The starting design was a 68-residue minibinder that laid two helices against a largely helical face of its target, an SRPBCC family protein from Natrinema.

Target sequence: MTRHISETQVRHWLDDTAIRNVTPHTDEDTEFNFQVELSKLPVHVVKETEFGPIRIVGRSGFDTDRAQNLLRDDQRRSELLEYVGPMLAATPGFYTFLDEDGVSCQLREAETVQVEYRVYPDGASQQALMDGIMSIATSMRYVRNVVVAVAQSD

Starting binder: DERILRRELEYFLRKFDRFMREVRRRIARAGGGERRRLERLLRFGENFYESTKRELEAKIEKARREEQ

Predicted starting complex, target first:
Amino acid sequence: MTRHISETQVRHWLDDTAIRNVTPHTDEDTEFNFQVELSKLPVHVVKETEFGPIRIVGRSGFDTDRAQNLLRDDQRRSELLEYVGPMLAATPGFYTFLDEDGVSCQLREAETVQVEYRVYPDGASQQALMDGIMSIATSMRYVRNVVVAVAQSD
Amino acid sequence: DERILRRELEYFLRKFDRFMREVRRRIARAGGGERRRLERLLRFGENFYESTKRELEAKIEKARREEQ
């Protein structure tokens, strides 16, 4: 059996990096699901199948009334994307807009943007995990700041 | 804690310095509206860079003091 990345190994890597707020979640649909917190930014480290990748996932919200009003205006929505898009496109991994039901959608309908980086078994290491967590946290911080800045320029 | 915050700061500075250099290269080759959009992005990026650097440095110092 070829198992490259166990829950125990990932927990050891997280502990070794001095991340303090590691919260395991019991989830029957995953091999493991950890929530970690980096500078108050929750990042999820999830493996869904035994031989699948580790998914490092963050979500940044457009769920305030101010943010939703911004998204309804064609010009302001375009402005938001002009700031968010280039940074997220330059980041390893990918992003997806999600509606209030967590289903993939267009920015106009988005409640969140989900940013994700995957660590595949053949590239797995403590460094790869940490680079992914840092990348996701940075992207979340950036998106949050863009939303605030665009909203304030009203 | 201080150790992980320093790693976060180092990663951020490296990633955003690289990103902003790329934006500057694109500005040098762009004209008209595209150039103006990229210049606005660069100014936002520079402000975000400095603000985030200050925030993380403050958190690092706080963590350092709490370890005493």

On the binder's first helix, Ile4, Arg7 and Tyr11 gathered around target Met130 and Met134, while Phe16 and Phe19 covered target Met87. On the second, Leu41, Phe44 and Phe48 lay along target Tyr83, Tyr142 and their neighbours. Nothing was tested experimentally, so all structures and binding effects described here were model predictions. Each design was made from the best so far, termed the parent sequence.

## Design 1

The predicted effect of I4Y+F12H+F16L on binding was strongly unfavorable. Binder Ile4 had rested on target Ile19 and Met134, Phe12 had grazed target Thr138, and Phe16 had spanned target Met87, Thr138 and Tyr142. The variant could not be placed reliably, leaving the cause unresolved.

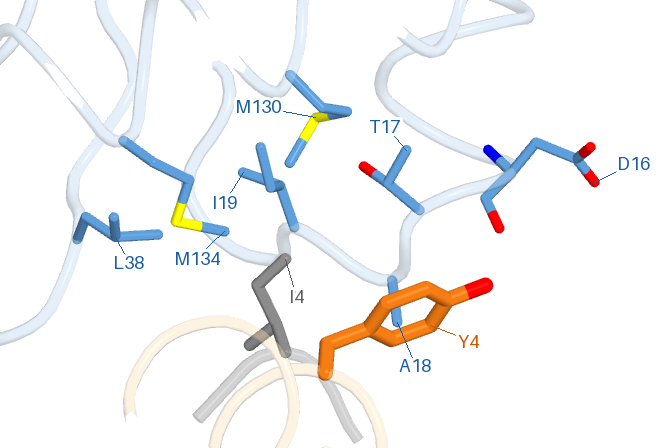
I4Y overlaid on the parent pose near target Ile19 and Met134, with the old side chain gray, the new orange and target residues blue. The close-ups each come from a single predicted structure, whose polar contacts are dashed; a bond that most other predictions lack is treated as absent in the text.

## Design 2

Per the model, Y11W+R40F probably impaired recognition of the target severely. Binder Tyr11 had hydrogen-bonded to target Ser135, and Arg40 had lain near target Glu82. A bulkier ring or a lost charge might have suited these polar neighbours poorly, but no dependable pose emerged to show it.

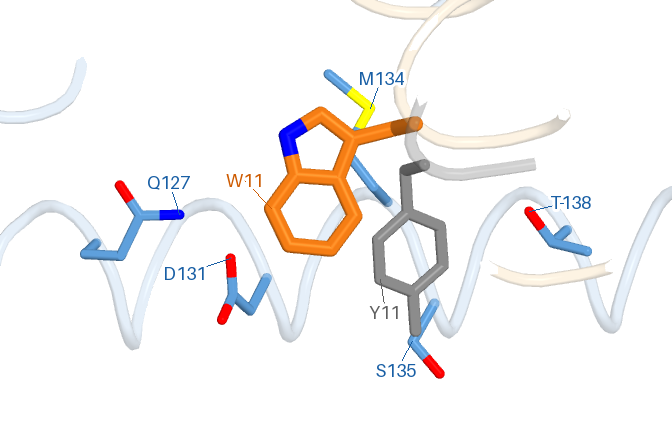
Y11W beside target Asp131, Met134 and Ser135.

## Design 3

Computationally, the binder carrying I4M+F48V+K59N bound less favorably than the parent sequence. Met4 exchanged target Met134 for Met130, and Asn59 removed a positive charge near target Arg141. The short Val48 lost the ring's packing on target Arg141 and Asn145, which may have outweighed any electrostatic relief.

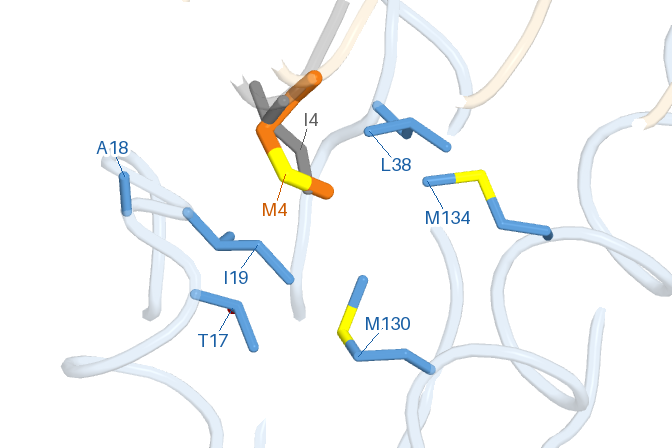
I4M among target Ile19, Met130 and Met134.

## Design 4

I4L+L56F was predicted to make the binder more potent at binding the target. Leu4 kept target Ile19 and traded Met134 for Leu38. Phe56 lay against target Arg141, which leucine had only brushed, although binder Glu8 and Thr52 lost interactions with that arginine. Aromatic rings pair well with arginine, offering one plausible explanation. Both mutations were carried forward.

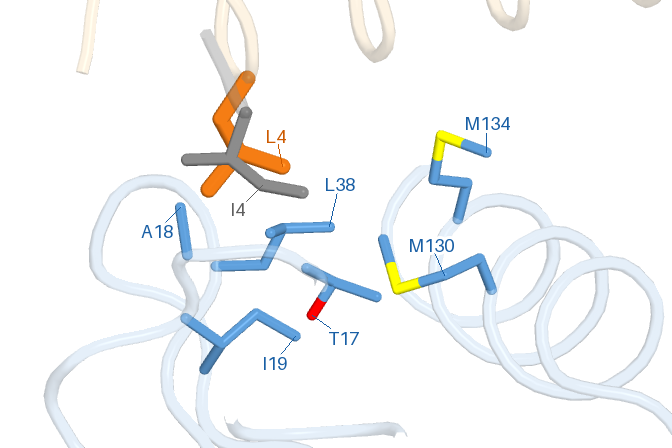
I4L near target Ile19, Leu38 and Met134.

## Design 5

Under R7Y+K15F+F44Y, predicted affinity went up. Tyr7 kept arginine's hydrogen bond to target Gln127, added one to Asp131 and covered Met130 and Met134. Phe15 replaced a lysine lacking stable contacts and settled on target Met87, Ala90 and Thr91, a largely nonpolar patch. Tyr44 added hydrogen bonds to target Asn145 and the backbone of Asn145 and Val146. Any of these could have contributed, and all three mutations entered the parent sequence.

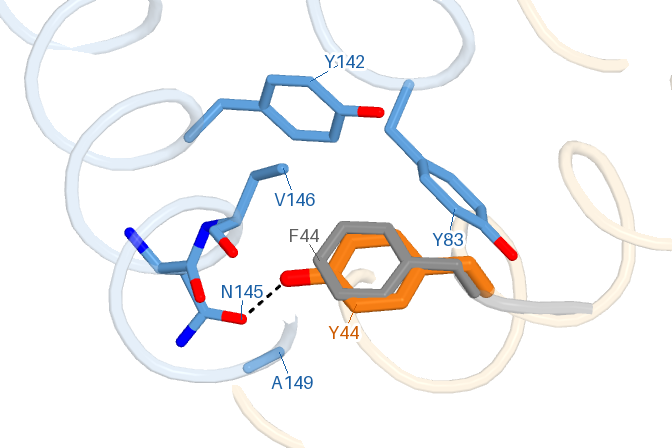
F44Y with target Tyr83, Asn145 and Val146.

## Design 6

In the model, Y11H+Y44Q+F48Q strongly disfavored binding. His11 hydrogen-bonded to target Asp131 but left Ser135. Gln44 and Gln48 gave up nearly all the packing around target Tyr83 and Tyr142, suggesting that flexible amides were poor substitutes for rings on this surface.

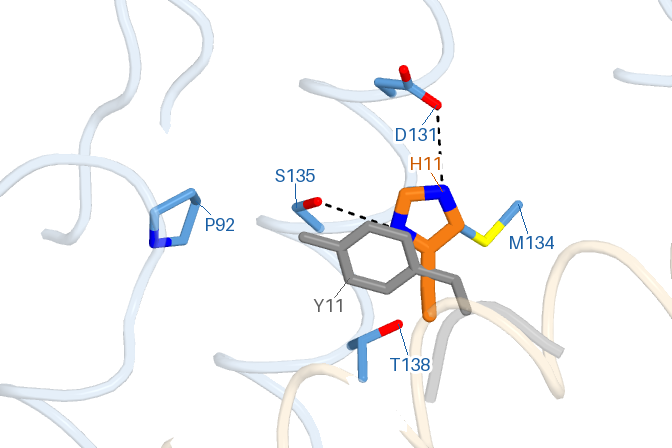
Y11H beside target Asp131, Met134 and Ser135.

## Design 7

The prediction for L4I+Y11F+Y44L was unfavorable for binding. Ile4 returned to its original contacts, and Phe11 preserved tyrosine's packing. Leu44 no longer reached target Ala149 and lacked a hydroxyl for hydrogen bonding, making it a likely, though unisolated, contributor.

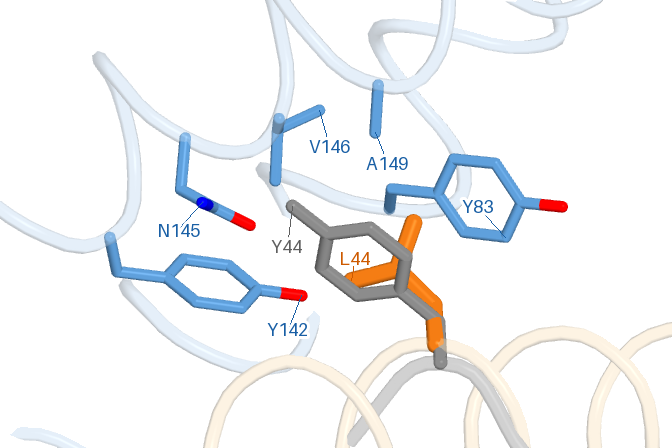
Y44L near target Asn145, Val146 and Ala149.

## Design 8

According to the model, R3E+F19Q+F48H probably weakened recognition greatly. Binder position 3 stayed peripheral. Gln19 lost target Pro86 and Met87, keeping only Ala90, while His48 lost target Arg141. Reduced hydrophobic coverage from both helices was a plausible cause.

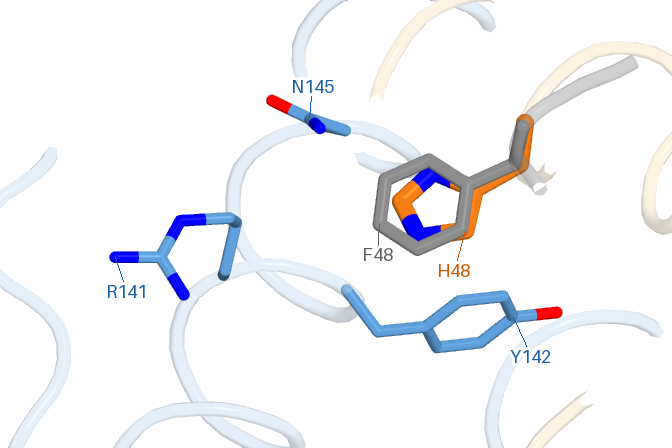
F48H alongside target Arg141, Tyr142 and Asn145.

## Design 9

Computationally, the binder carrying D1P+Y11T+F15Y bound comparably to the parent sequence, which was retained. Pro1 left target Ala18, Thr11 kept only target Met134, and binder Tyr7 lost its hydrogen bonds. Tyr15 moved from the target's Met87 patch to Met134, Ser135 and Thr138, perhaps compensating for the ring removed at binder position 11.

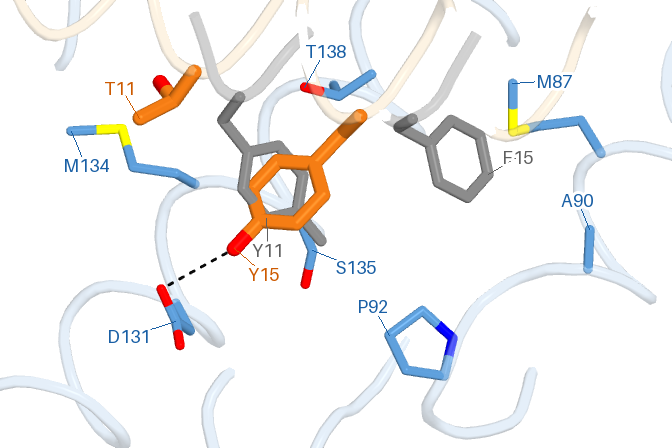
Y11T+F15Y with target Met87, Met134, Ser135 and Thr138.

## Design 10

Y7H+Y11R was expected to render the binder far less potent at binding. His7 kept none of tyrosine's stable contacts, and the pose shifted. Binder Arg11 and Arg14 formed salt bridges with target Asp131, but charge pairing apparently could not replace what the tyrosines had supplied.

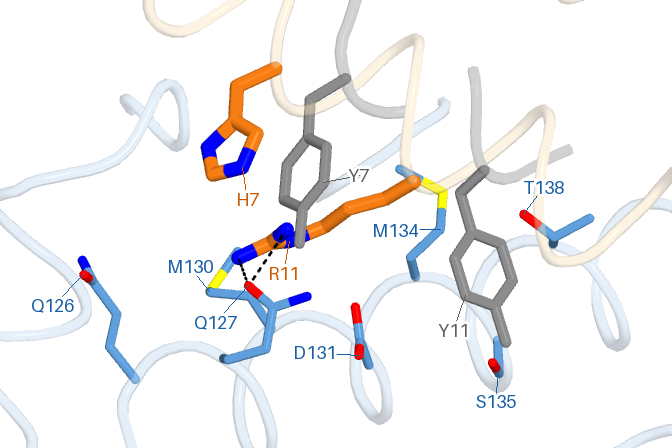
Y7H+Y11R around target Gln127, Asp131 and Met134.

## Design 11

Under F16M+Y44L, modelled affinity went down. Met16 lost phenylalanine's hold on target Met87, Thr138 and Tyr142, while Leu44 again surrendered the hydrogen bonds and target Ala149. Removing either ring could have accounted for the decline.

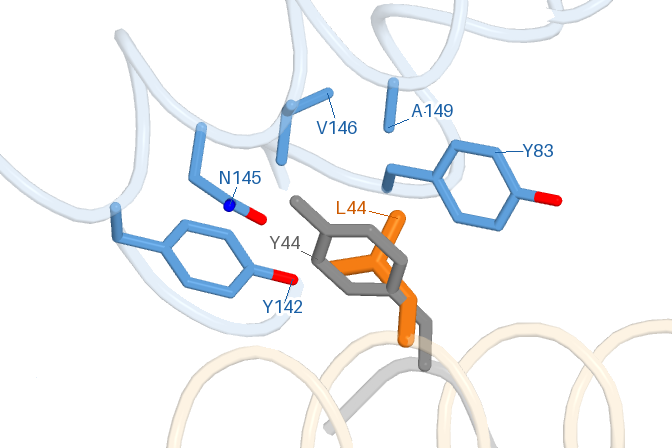
Y44L among target Tyr83, Tyr142 and Ala149.

## Design 12

G45V, within the second helix, favored binding in the model. Glycine had made no lasting contact, whereas Val45 packed against target Tyr142, and binder Tyr11 gained target Thr138. The benefit belonged to this single mutation, probably because it filled unused space beside the target's ring. It was carried forward.

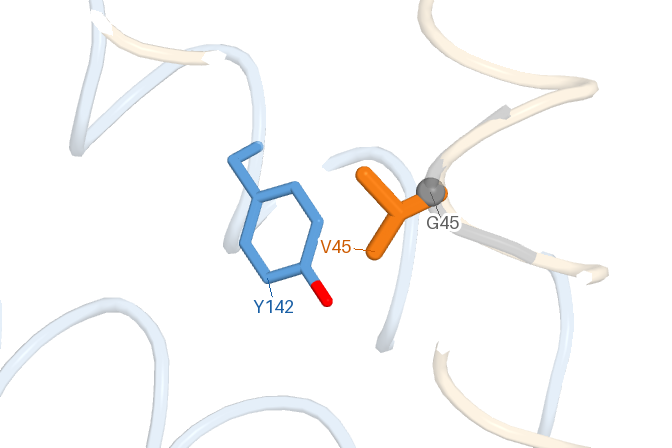
G45V beside target Tyr142.

## Design 13

The computed effect of Y44M on binding was essentially null, and Tyr44 was kept. Met44 lost the hydrogen bonds and target Tyr142 but, unlike leucine, still reached target Ala149. Nonpolar reach may therefore have mattered more than hydrogen bonding, although leucine had been tried only with other mutations and without binder Val45.

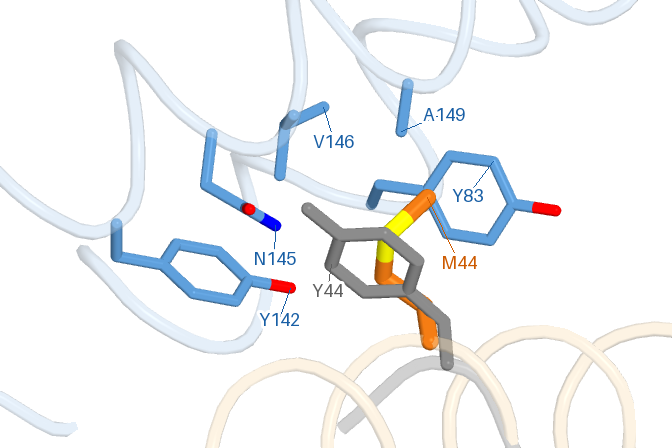
Y44M near target Tyr83, Val146 and Ala149.

## Design 14

Per the model, L5I probably left recognition intact. Leu5 had only skimmed target Ser39 and Ile5 made no persistent contact, consistent with a peripheral position. The parent sequence stood.

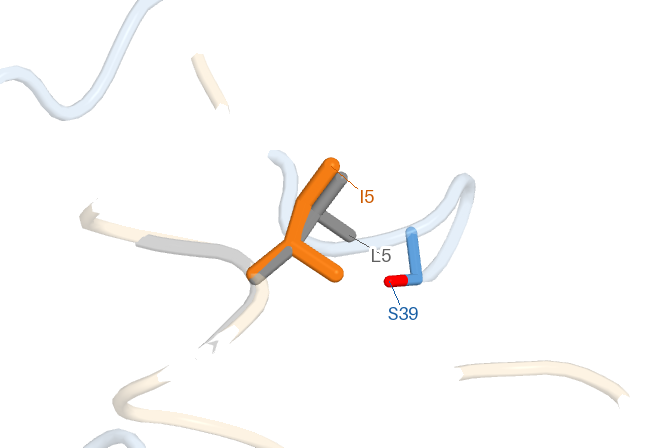
L5I near target Ser39.

## Design 15

The binder carrying Y7R+F16M+L41K was computed to bind much less favorably than the parent sequence. Arg7 lost tyrosine's hydrogen bonds and packing, Met16 held only target Met87, and Lys41 traded target Pro86 for Glu82. Binder Arg37 and Arg40 lost their interactions with that glutamate, so the damage may have involved both helices.

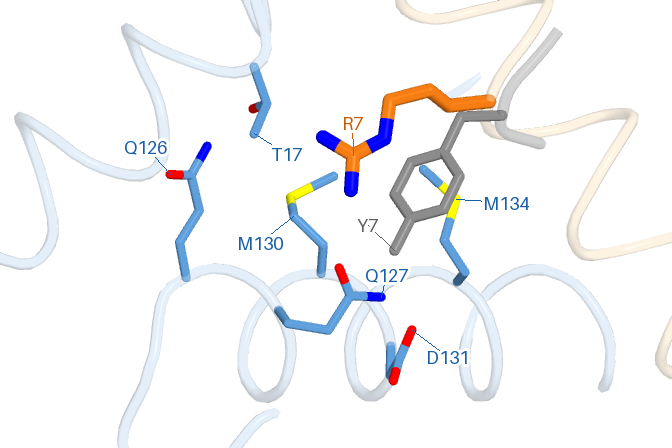
Y7R with target Gln127, Met130, Asp131 and Met134.

## Design 16

F15Q+F16L+S51L was predicted to lower binding potency. Gln15 exchanged target Ala90 and Thr91 for Thr138, and Leu16 lost target Thr138 and Tyr142. Leu51, like the serine it replaced, found no stable partner, pointing to the lost rings as the likelier cause.

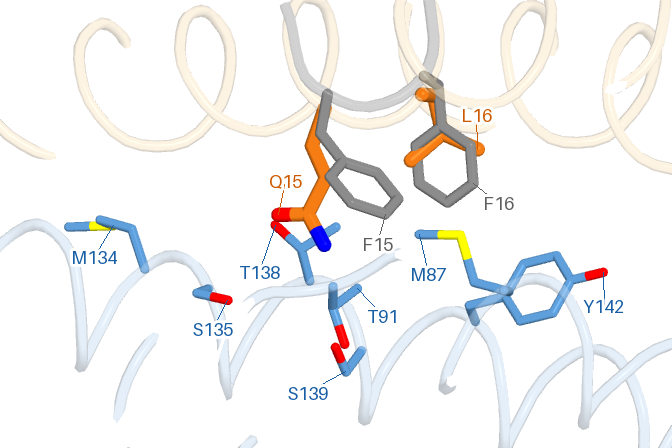
F15Q+F16L among target Met87, Thr91, Thr138 and Tyr142.

## Design 17

Under F15M+F19L+F56D, predicted affinity fell. Met15 and Leu19 both lost target Ala90, and Met15 also left target Thr91. Asp56 replaced ring packing on target Arg141 with a salt bridge, which seemingly did not offset the thinner nonpolar coverage.

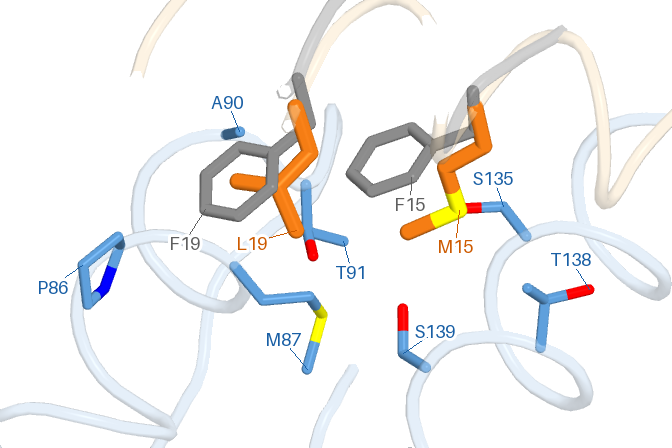
F15M+F19L near target Pro86, Met87, Ala90 and Thr91.

## The resulting interface

Design 12 was the best overall, combining I4L+R7Y+K15F+F44Y+G45V+L56F, and was predicted to bind far better than the starting design.

Final binder: DERLLRYELEYFLRFFDRFMREVRRRIARAGGGERRRLERLLRYVENFYESTKREFEAKIEKARREEQ

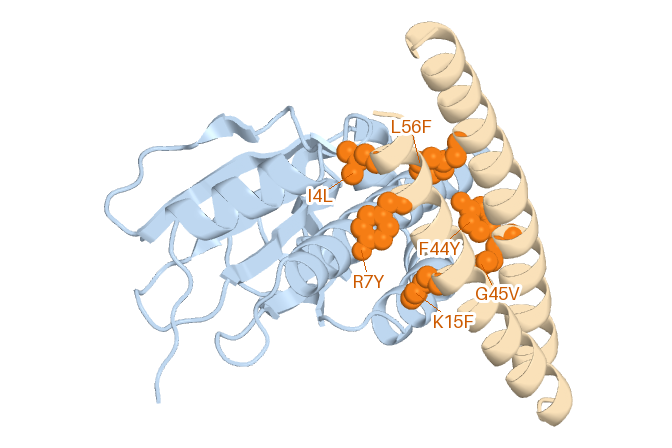
The final complex, with the target pale blue, the binder pale orange and side chains differing from the start as orange spheres.

The predictions favored broad aromatic coverage, although most positions were changed only in combination. On the first helix, this meant Tyr7 and Tyr11 around target Met134, with Tyr7 also hydrogen-bonding, and Phe15, Phe16 and Phe19 around target Met87. Aliphatic Leu4 covered target Ile19. On the second helix, they favored Leu41 against target Tyr83 and Pro86, tyrosine or methionine at position 44 reaching target Ala149, a small nonpolar Val45 against target Tyr142, and Phe48 and Phe56 beside target Arg141.

The predictions generally argued against replacing these rings with smaller, polar or charged side chains, even where new salt bridges formed. Ring loss was tolerated only where methionine or a neighbouring ring still covered much of the same target surface.